# Reshaping a nanobody against a cupin domain

The target, a cupin domain-containing protein from Bacillota: MTNPNRNFELFKVEVKPHCEYNSDGHAPKTQEYILVARGELTIQLATGKYVLKEGDSIHFDCYLPHIFINHLDTMLEFTDIIYYL

The starting nanobody: QVQLQESGGGLVQTGGSLRLSCKASGRTSRIDGMAWSRQAPGKQREFVASIDFEDSYPYYSGSVKGRFTVSRDNAKETVYLQMNDLKPEDSAVYYCAAIILIASGSHGRLEYYWGRGTQVTVSS

The predicted pose of the binder on its target:
């Protein structure tokens, strides 16, 4: 869901078992919010690894490289909001 | 909360070397890792290198891999960036960052603390 006159994008992301999704980062002053809807998300940042369970959320600057990883045997679903300042 | 001070920048010829330092002070016991970024005039800030404080694992951007080395002093909240084989395109202000996870219930926020930067200028 996108609108050229708004300062955010909202995605529903699905990651199959044992798959990953790589992000090289975004423009400066870009924020990212993640809310896990189903499964367990591992976020690998260049400076650390964070595990989010169903219902957990995290907010971070997304200009640094990050990887979304599903280490489990079940589907991972999360909401990803990218907010441009 | 966390203050960062970069040092070691300067003017160097192509092919030369510099070593940058970043010292963290304040509430440093919760730092998850530290990173180096750089910004050249007219360009966006870009990731250079980082080090994870749990196992001291380094990570590098493709443009600096093999030339730059990040390291951490075990006894101090200090990280270094050894820059070898410097090129004119490495000229930039180099910024240090420290990353801390702030958690409240099921919500987390990665807090980034940035230094003021140190200028590196590589002459041809």
């Amino acid at each position: 869901m996108t609108n050229p006159n708004r300062n955010f994008e909202l995605f529903k992301v699905e990651v199959k078992p044992h798959c990953e999704y790589n992000s090289d980062g975004h423009a400066p002053k870009t924020q990212e919010y993640i809310l896990v809807a189903r499964g367990e998300l591992t976020i690998q940042l260049a400076t650390g690894k964070y595990v989010l369970k169903e219902g957990d959320s995290i907010h971070f600057d997304c200009y640094l490289p990050h990887i979304f990883i599903n280490h489990l045997d079940t589907m991972l679903e999360f909401t990803d909001i990218i907010y441009y300042l | 909360q966390v203050q960062l001070q970069e040092s070691g920048g300067g003017l160097v010829q192509t092919g030369g070397s510099l070593r940058l330092s970043c010292k963290a002070s304040g509430r440093t016991s919760r730092i998850d890792g530290m990173a180096w970024s750089r910004q050249a005039p007219g360009k966006q800030r870009e990731f250079v290198a980082s080090i994870d404080f749990e196992d001291s694992y380094p990570y590098y951007s493709g443009s600096v891999k093999g030339r730059f080395t990040v390291s951490r002093d075990n006894a101090k909240e200090t990280v270094y960036l050894q820059m070898n084989d410097l090129k004119p395109e490495d000229s930039a202000v180099y910024y240090c960052a420290a990353i801390i996870l702030i958690a409240s219930g099921s919500h987390g926020r990665l807090e980034y603390y940035w230094g003021r930067g140190t200028q590196v200028t590589v002459s041809s």

The site centered on the target's strand residues Ser57 to Asp61, which the nanobody's CDR3 loop joined through backbone hydrogen bonds. Nearby lay the target's Ala46, Thr47 and Tyr50, and a loop carrying Tyr63, Leu64 and Pro65. Numbering runs sequentially along each chain, not by an antibody scheme.

All structures and outcomes here were computed, not measured, with each effect coming from a comparison of predicted interfaces. Each candidate was built on, and compared with, the best design so far, called the template.

## Candidate 1

With Asp32 to Tyr in CDR1 and Arg109 to His in CDR3, the nanobody was expected to be a weaker binder. Asp32 had hydrogen-bonded to target Tyr50, and Arg109 had rested against target His59. No reliable pose emerged to show what the replacements did.

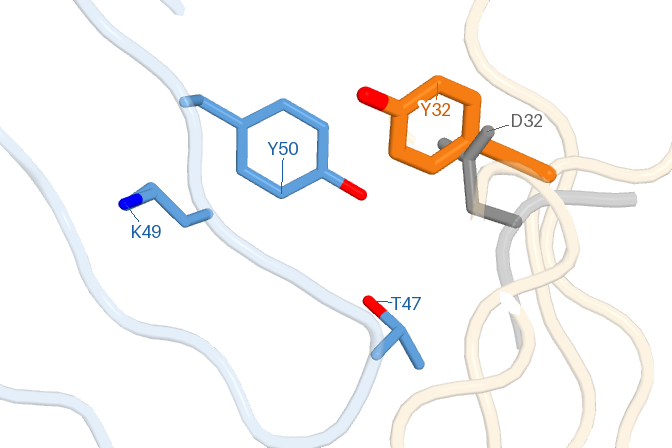
Asp32 to Tyr near target Thr47, Lys49 and Tyr50, with the old side chain gray, the new one orange and the target blue. Throughout, dashed lines are the polar contacts of just the one model drawn; the description keeps to bonds found in a majority of the models.

## Candidate 2

Leu101 to Ile and His107 to Ser, both in CDR3, also gave what was expected to be a weaker binder. Leu101 had leaned on target Tyr50, while His107 hydrogen-bonded to target Ser57. A short serine might not reach that partner, but the pose was too uncertain to tell.

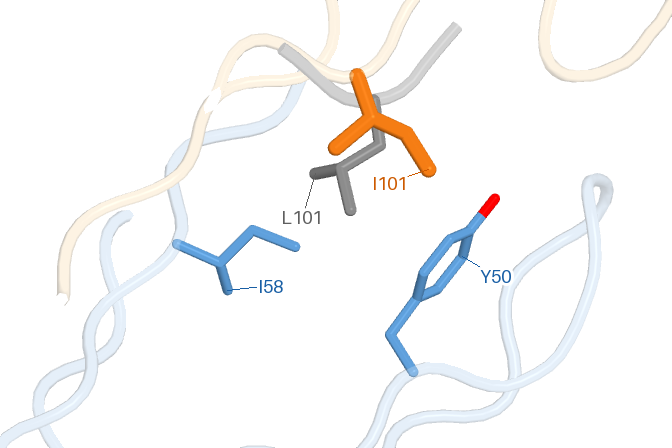
Leu101 to Ile beside target Tyr50 and Ile58.

## Candidate 3

This candidate combined Asp52 to Ser and Tyr59 to His in CDR2 with Ile99 to Arg in CDR3. It was expected to bind more weakly. The original residues had lain along target Ala46 to Gly48, where a long, charged arginine may fit poorly. With no dependable pose, the cause stayed open.

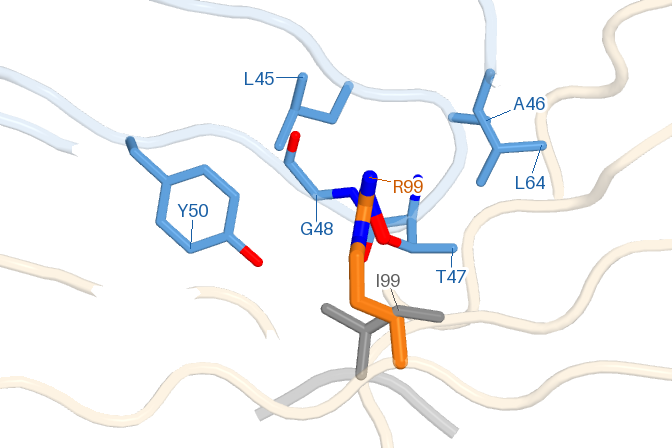
Ile99 to Arg near target Thr47, Tyr50 and Leu64.

## Candidate 4

Ser50 to Gly, in CDR2, was expected to make a stronger binder and became the template. Serine's hydrogen bond to the backbone of target Ala46 disappeared, as did the contact of binder Leu110 with target Leu45. In exchange, binder Gly33 and Ile51 formed backbone-to-backbone hydrogen bonds with target Thr47 and Ala46, respectively. Removing the side chain probably let the main chains draw closer.

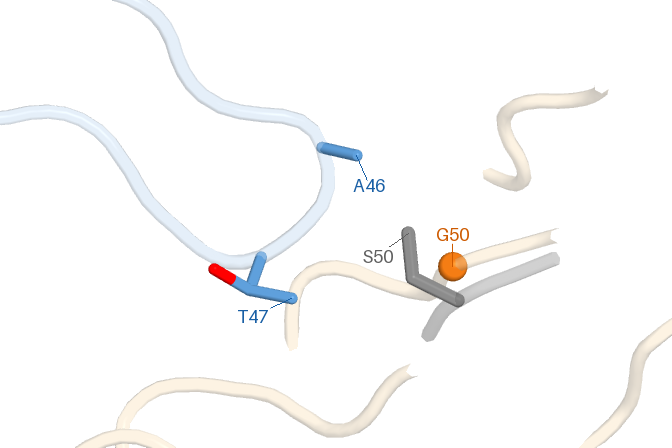
Ser50 to Gly beside target Ala46 and Thr47.

## Candidate 5

Asp52 to Val, with Ser106 to Arg and Arg109 to Glu in CDR3, was expected to yield a stronger binder, and all three were carried forward.

Valine kept the packing on target Thr47 and Gly48 without aspartate's charge. Arg106 retained its backbone bond to target Ser57, adding a salt bridge to target Asp56 and a hydrogen bond to the Glu54 backbone. Glu109 hydrogen-bonded to target His59, which arginine had only grazed in this template. Better charge matching was a plausible reason, though no substitution was isolated.

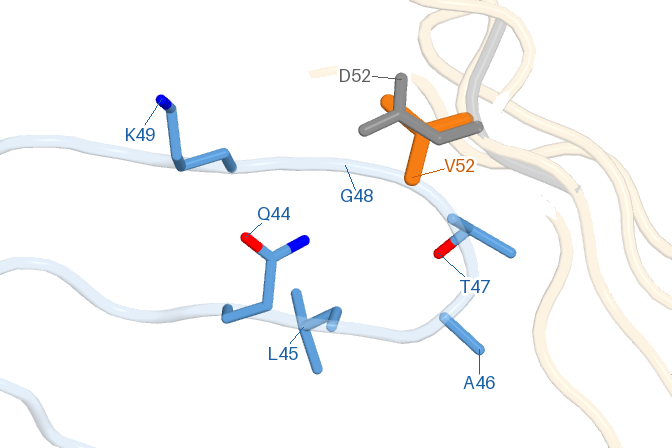
Asp52 to Val beside target Thr47 and Gly48.

## Candidate 6

After Tyr112 to Phe in CDR3, the design was expected to be a much weaker binder. Tyrosine had packed on target Asp61 and hydrogen-bonded to its backbone. Phenylalanine lacks only the hydroxyl, suggesting that a polar group helped here, although there was no trustworthy pose to confirm it.

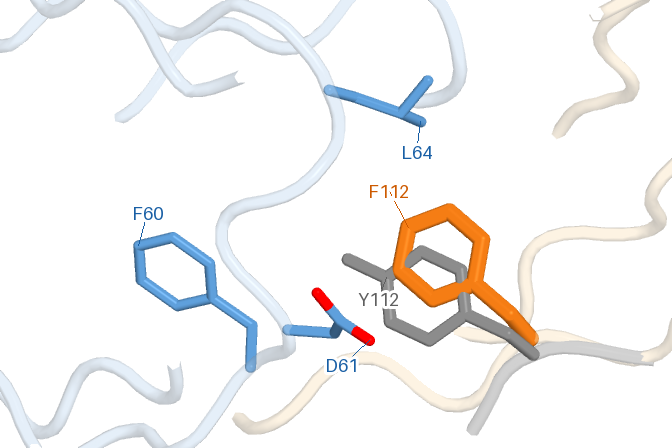
Tyr112 to Phe, laid onto the template's pose, near target Phe60, Asp61 and Leu64.

## Candidate 7

Ser56 to Gly, in CDR2, left expected binding about the same, and the template stood. Neither residue made a lasting contact with the target.

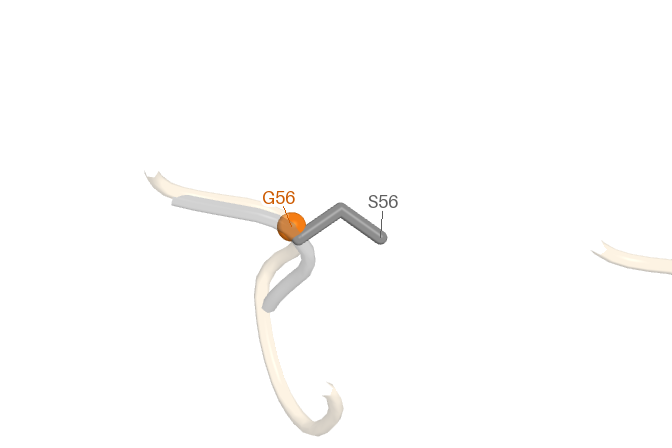
Ser56 to Gly, with no target residue close enough to draw.

## Candidate 8

Asp32 to Thr and Gly33 to Ala in CDR1, plus Gly108 to Ile in CDR3, were expected to produce a weaker binder. Thr32 let go of target Tyr50. Ala33 touched target Thr47 but lost glycine's backbone bond, and the bond from binder Ile51 to target Ala46 went too.

Ile108 kept its backbone pairing and added packing on target Ile58, which binder Leu110 stopped touching. The lost hydrogen bonds pointed toward CDR1 as the likelier problem.

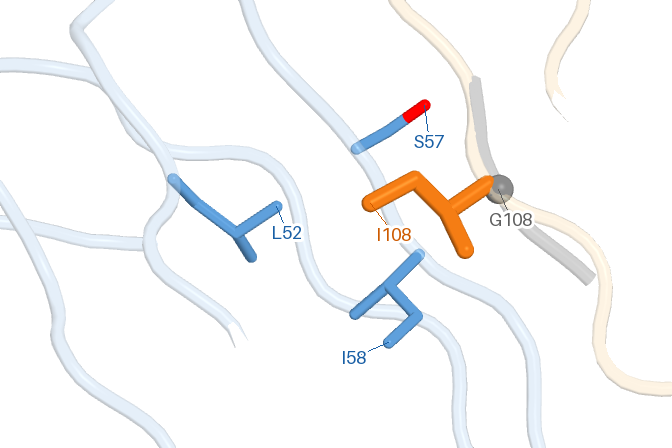
Gly108 to Ile near target Leu52, Ser57 and Ile58.

## Candidate 9

Tyr57 to Lys in CDR2, Leu101 to Pro and Tyr112 to Phe together were expected to give a far weaker binder. The model could not place it with confidence. Tyr57 had made no steady contact, and Leu101 had touched target Tyr50. Phe112 alone had caused a large predicted drop, so little could be learned about its companions.

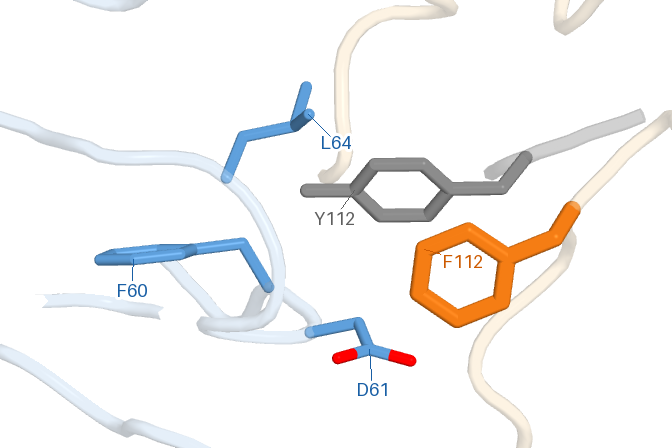
Tyr112 to Phe on the template's pose, beside target Phe60, Asp61 and Leu64.

## Candidate 10

The Ile99 to Trp variant was expected to be a much weaker binder. Tryptophan still packed on target Thr47 and added hydrogen bonds to its backbone and to target Tyr50. However, binder Asp32 lost its hold on Tyr50, and binder Gly33 its bond to Thr47. The bulky ring apparently made its contacts by displacing CDR1.

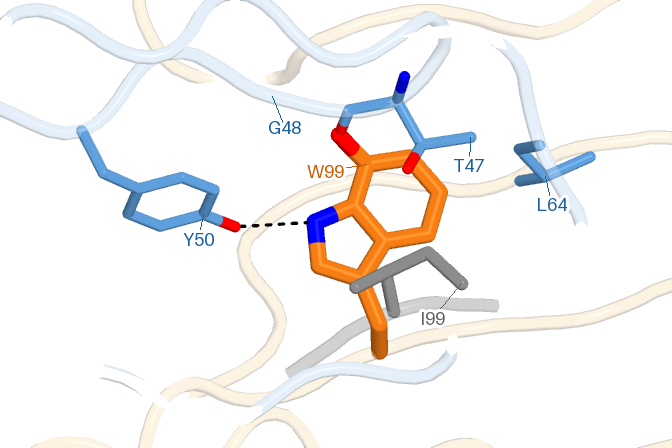
Ile99 to Trp among target Thr47, Gly48, Tyr50 and Leu64.

## Candidate 11

A candidate with Gly33 to Ala, Glu109 to Thr and Tyr112 to Asp was expected to bind far more weakly. The old residues had hydrogen-bonded to target Thr47, His59 and Asp61, respectively. Asp112 might be repelled by the like-charged Asp61, but no credible pose was available to separate the effects.

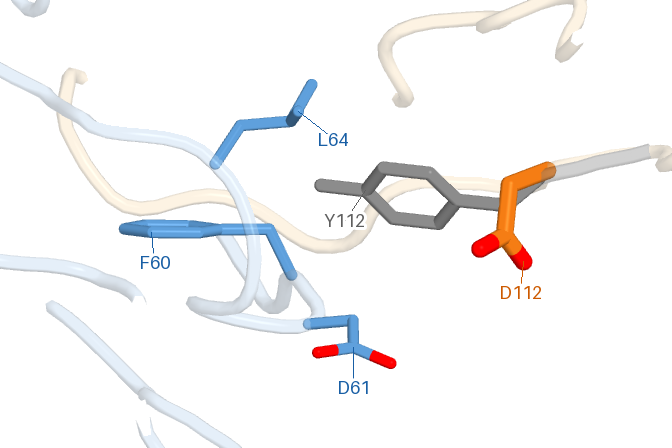
Tyr112 to Asp, laid onto the template's pose, near target Phe60, Asp61 and Leu64.

## Candidate 12

Leu101 to Pro and Gly108 to Ile, now paired, were expected to make a stronger binder and entered the template. Pro101 still touched target Tyr50 and may have stiffened the loop. Ile108 preserved the backbone bonds to target Ser57 and His59 while adding hydrophobic packing on target Ile58. Each had appeared in a losing candidate, where the accompanying substitutions were probably responsible.

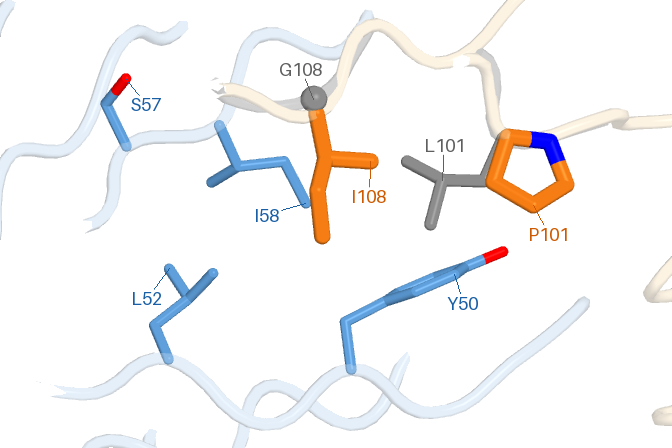
Gly108 to Ile and Leu101 to Pro near target Tyr50, Leu52, Ser57 and Ile58.

## Candidate 13

Ile51 to Met and Tyr59 to Ala in CDR2, with Ile99 to Met, were expected to bind about as well as the template, which was retained. Met51 kept the backbone bond to target Ala46. Ala59 gave up tyrosine's contacts with target Gln44, while flexible Met99 reached target Tyr50 as well as Thr47.

Gains and losses seemed to balance. Binder Tyr112 traded its bond to target Asp61 for packing on Leu64, so that particular bond appeared dispensable.

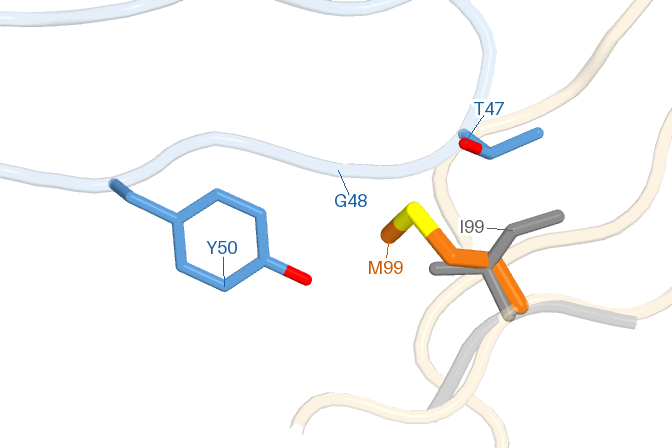
Ile99 to Met beside target Thr47, Gly48 and Tyr50.

## Candidate 14

With Ile102 to Leu in CDR3, expected binding was essentially unchanged, and the template stayed. Neither side chain engaged the target consistently.

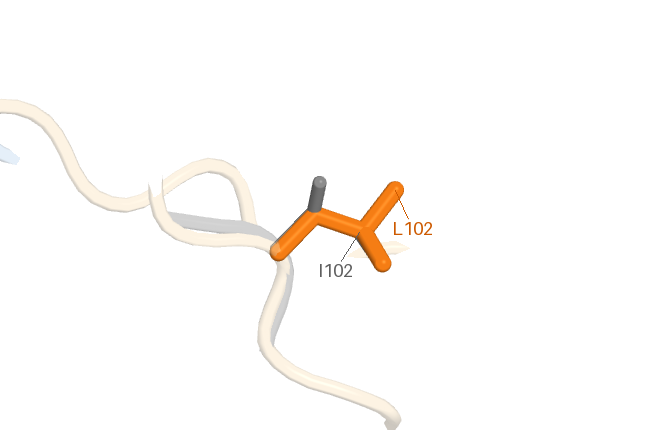
Ile102 to Leu, with no target residue near enough to show.

## Candidate 15

Asp32 to Leu and Met34 to Gln, both in CDR1, were expected to leave a much weaker binder. Leucine packed on target Tyr50 but could not hydrogen-bond to it as aspartate had. Position 34 only brushed target Thr47 either way. The lost bond may have mattered, or polar glutamine may have unsettled the nanobody's core, where this side chain usually points.

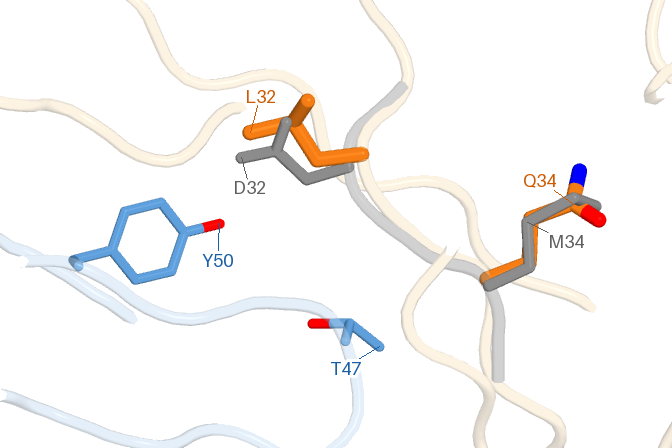
Asp32 to Leu and Met34 to Gln near target Thr47 and Tyr50.

## Candidate 16

Tyr59 to Trp, Ala103 to Leu in CDR3 and Tyr112 to Asn were expected to give a stronger binder, and all were kept. Trp59 gave up the hydrogen bond to target Gln44 but spread across target Leu45, Ala46, Pro65 and Ile67, a nonpolar patch suited to a broad ring. Position 103 stayed clear of the target.

Asn112 switched from target Asp61 to Tyr63, hydrogen-bonding and packing there. Like tyrosine, and unlike phenylalanine or aspartate, it offered an uncharged polar group. How the gain divided among the substitutions was unknown.

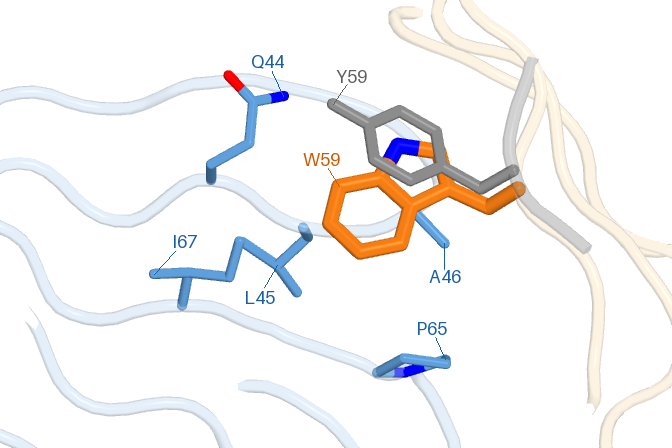
Tyr59 to Trp against target Leu45, Ala46, Pro65 and Ile67.

## Candidate 17

Leu110 to Pro, in CDR3, was expected to make a far weaker binder. Leucine had packed among target Leu45, Tyr50, Ile58 and Phe60, with a backbone bond to His59. Proline, which has no backbone NH, lost that bond along with the Leu45 and Phe60 contacts. Binder Asn112 also parted from target Tyr63, suggesting that the disruption spread along the loop.

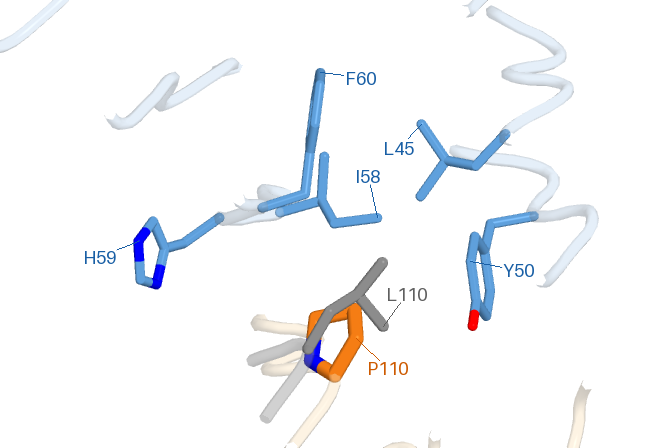
Leu110 to Pro among target Leu45, Tyr50, Ile58, His59 and Phe60.

## Candidate 18

With Gly33 to Arg and Ala35 to Ile in CDR1, the design was expected to be a much weaker binder. Both larger side chains packed on target Thr47, and arginine hydrogen-bonded to its backbone. Yet glycine's main-chain bond vanished, binder Asp32 left target Tyr50, and binder Phe47 left target Pro65. The added bulk probably pushed the partners out of alignment.

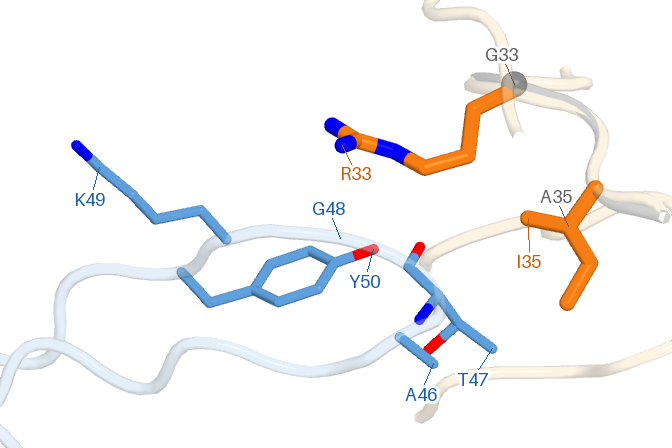
Gly33 to Arg and Ala35 to Ile near target Thr47, Gly48 and Tyr50, with the old binder laid onto the new pose.

## Candidate 19

Glu109 to Thr was expected to bind about equally well and was not adopted. Threonine lost the hydrogen bond to target His59, while binder Asn112 gained one to target Asp61. Glutamate's bond therefore seemed optional.

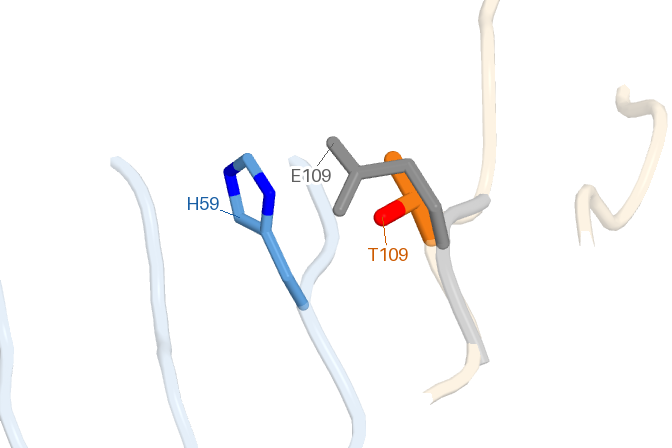
Glu109 to Thr beside target His59.

## The best design

Candidate 16 was the best overall, expected to be a far stronger binder than the starting nanobody and with a confidently predicted interface. It carried Gly50, Val52, Trp59, Pro101, Leu103, Arg106, Ile108, Glu109 and Asn112.

Its sequence: QVQLQESGGGLVQTGGSLRLSCKASGRTSRIDGMAWSRQAPGKQREFVAGIVFEDSYPWYSGSVKGRFTVSRDNAKETVYLQMNDLKPEDSAVYYCAAIIPILSGRHIELENYWGRGTQVTVSS

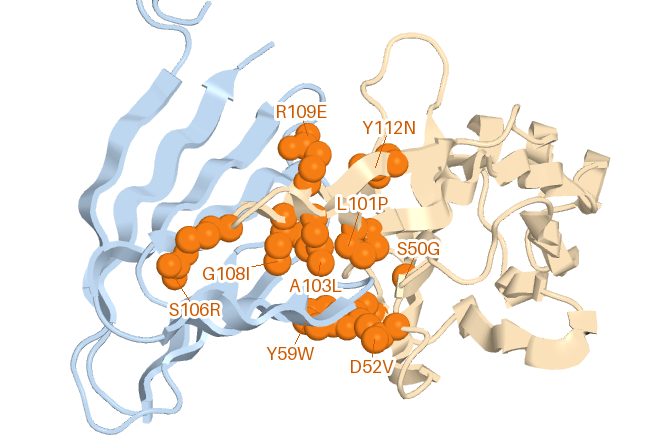
The final complex, with the target pale blue, the binder pale orange and side chains that differ from the start as orange spheres.

## What this target wants

The predictions favored backbone pairing between binder positions 106, 108 and 110 and target Ser57 and His59, supported by hydrophobic side chains at 108 and 110. The best design also set a positive charge at 106 against target Asp56, a broad aromatic at 59 over target Pro65 and Ile67, and a neutral polar residue at 112, though each arrived with other substitutions.

Around target Ala46 and Thr47, the predictions favored a close approach: glycine at binder positions 50 and 33, a moderate nonpolar side chain at 99, and Asp32 hydrogen-bonding to target Tyr50. Binder positions 56, 102 and 109 tolerated the single substitutions tried.

The clearest things to avoid were tryptophan at 99, proline at 110 and phenylalanine at 112. Every combination that replaced Asp32 or enlarged Gly33 was also predicted to weaken binding.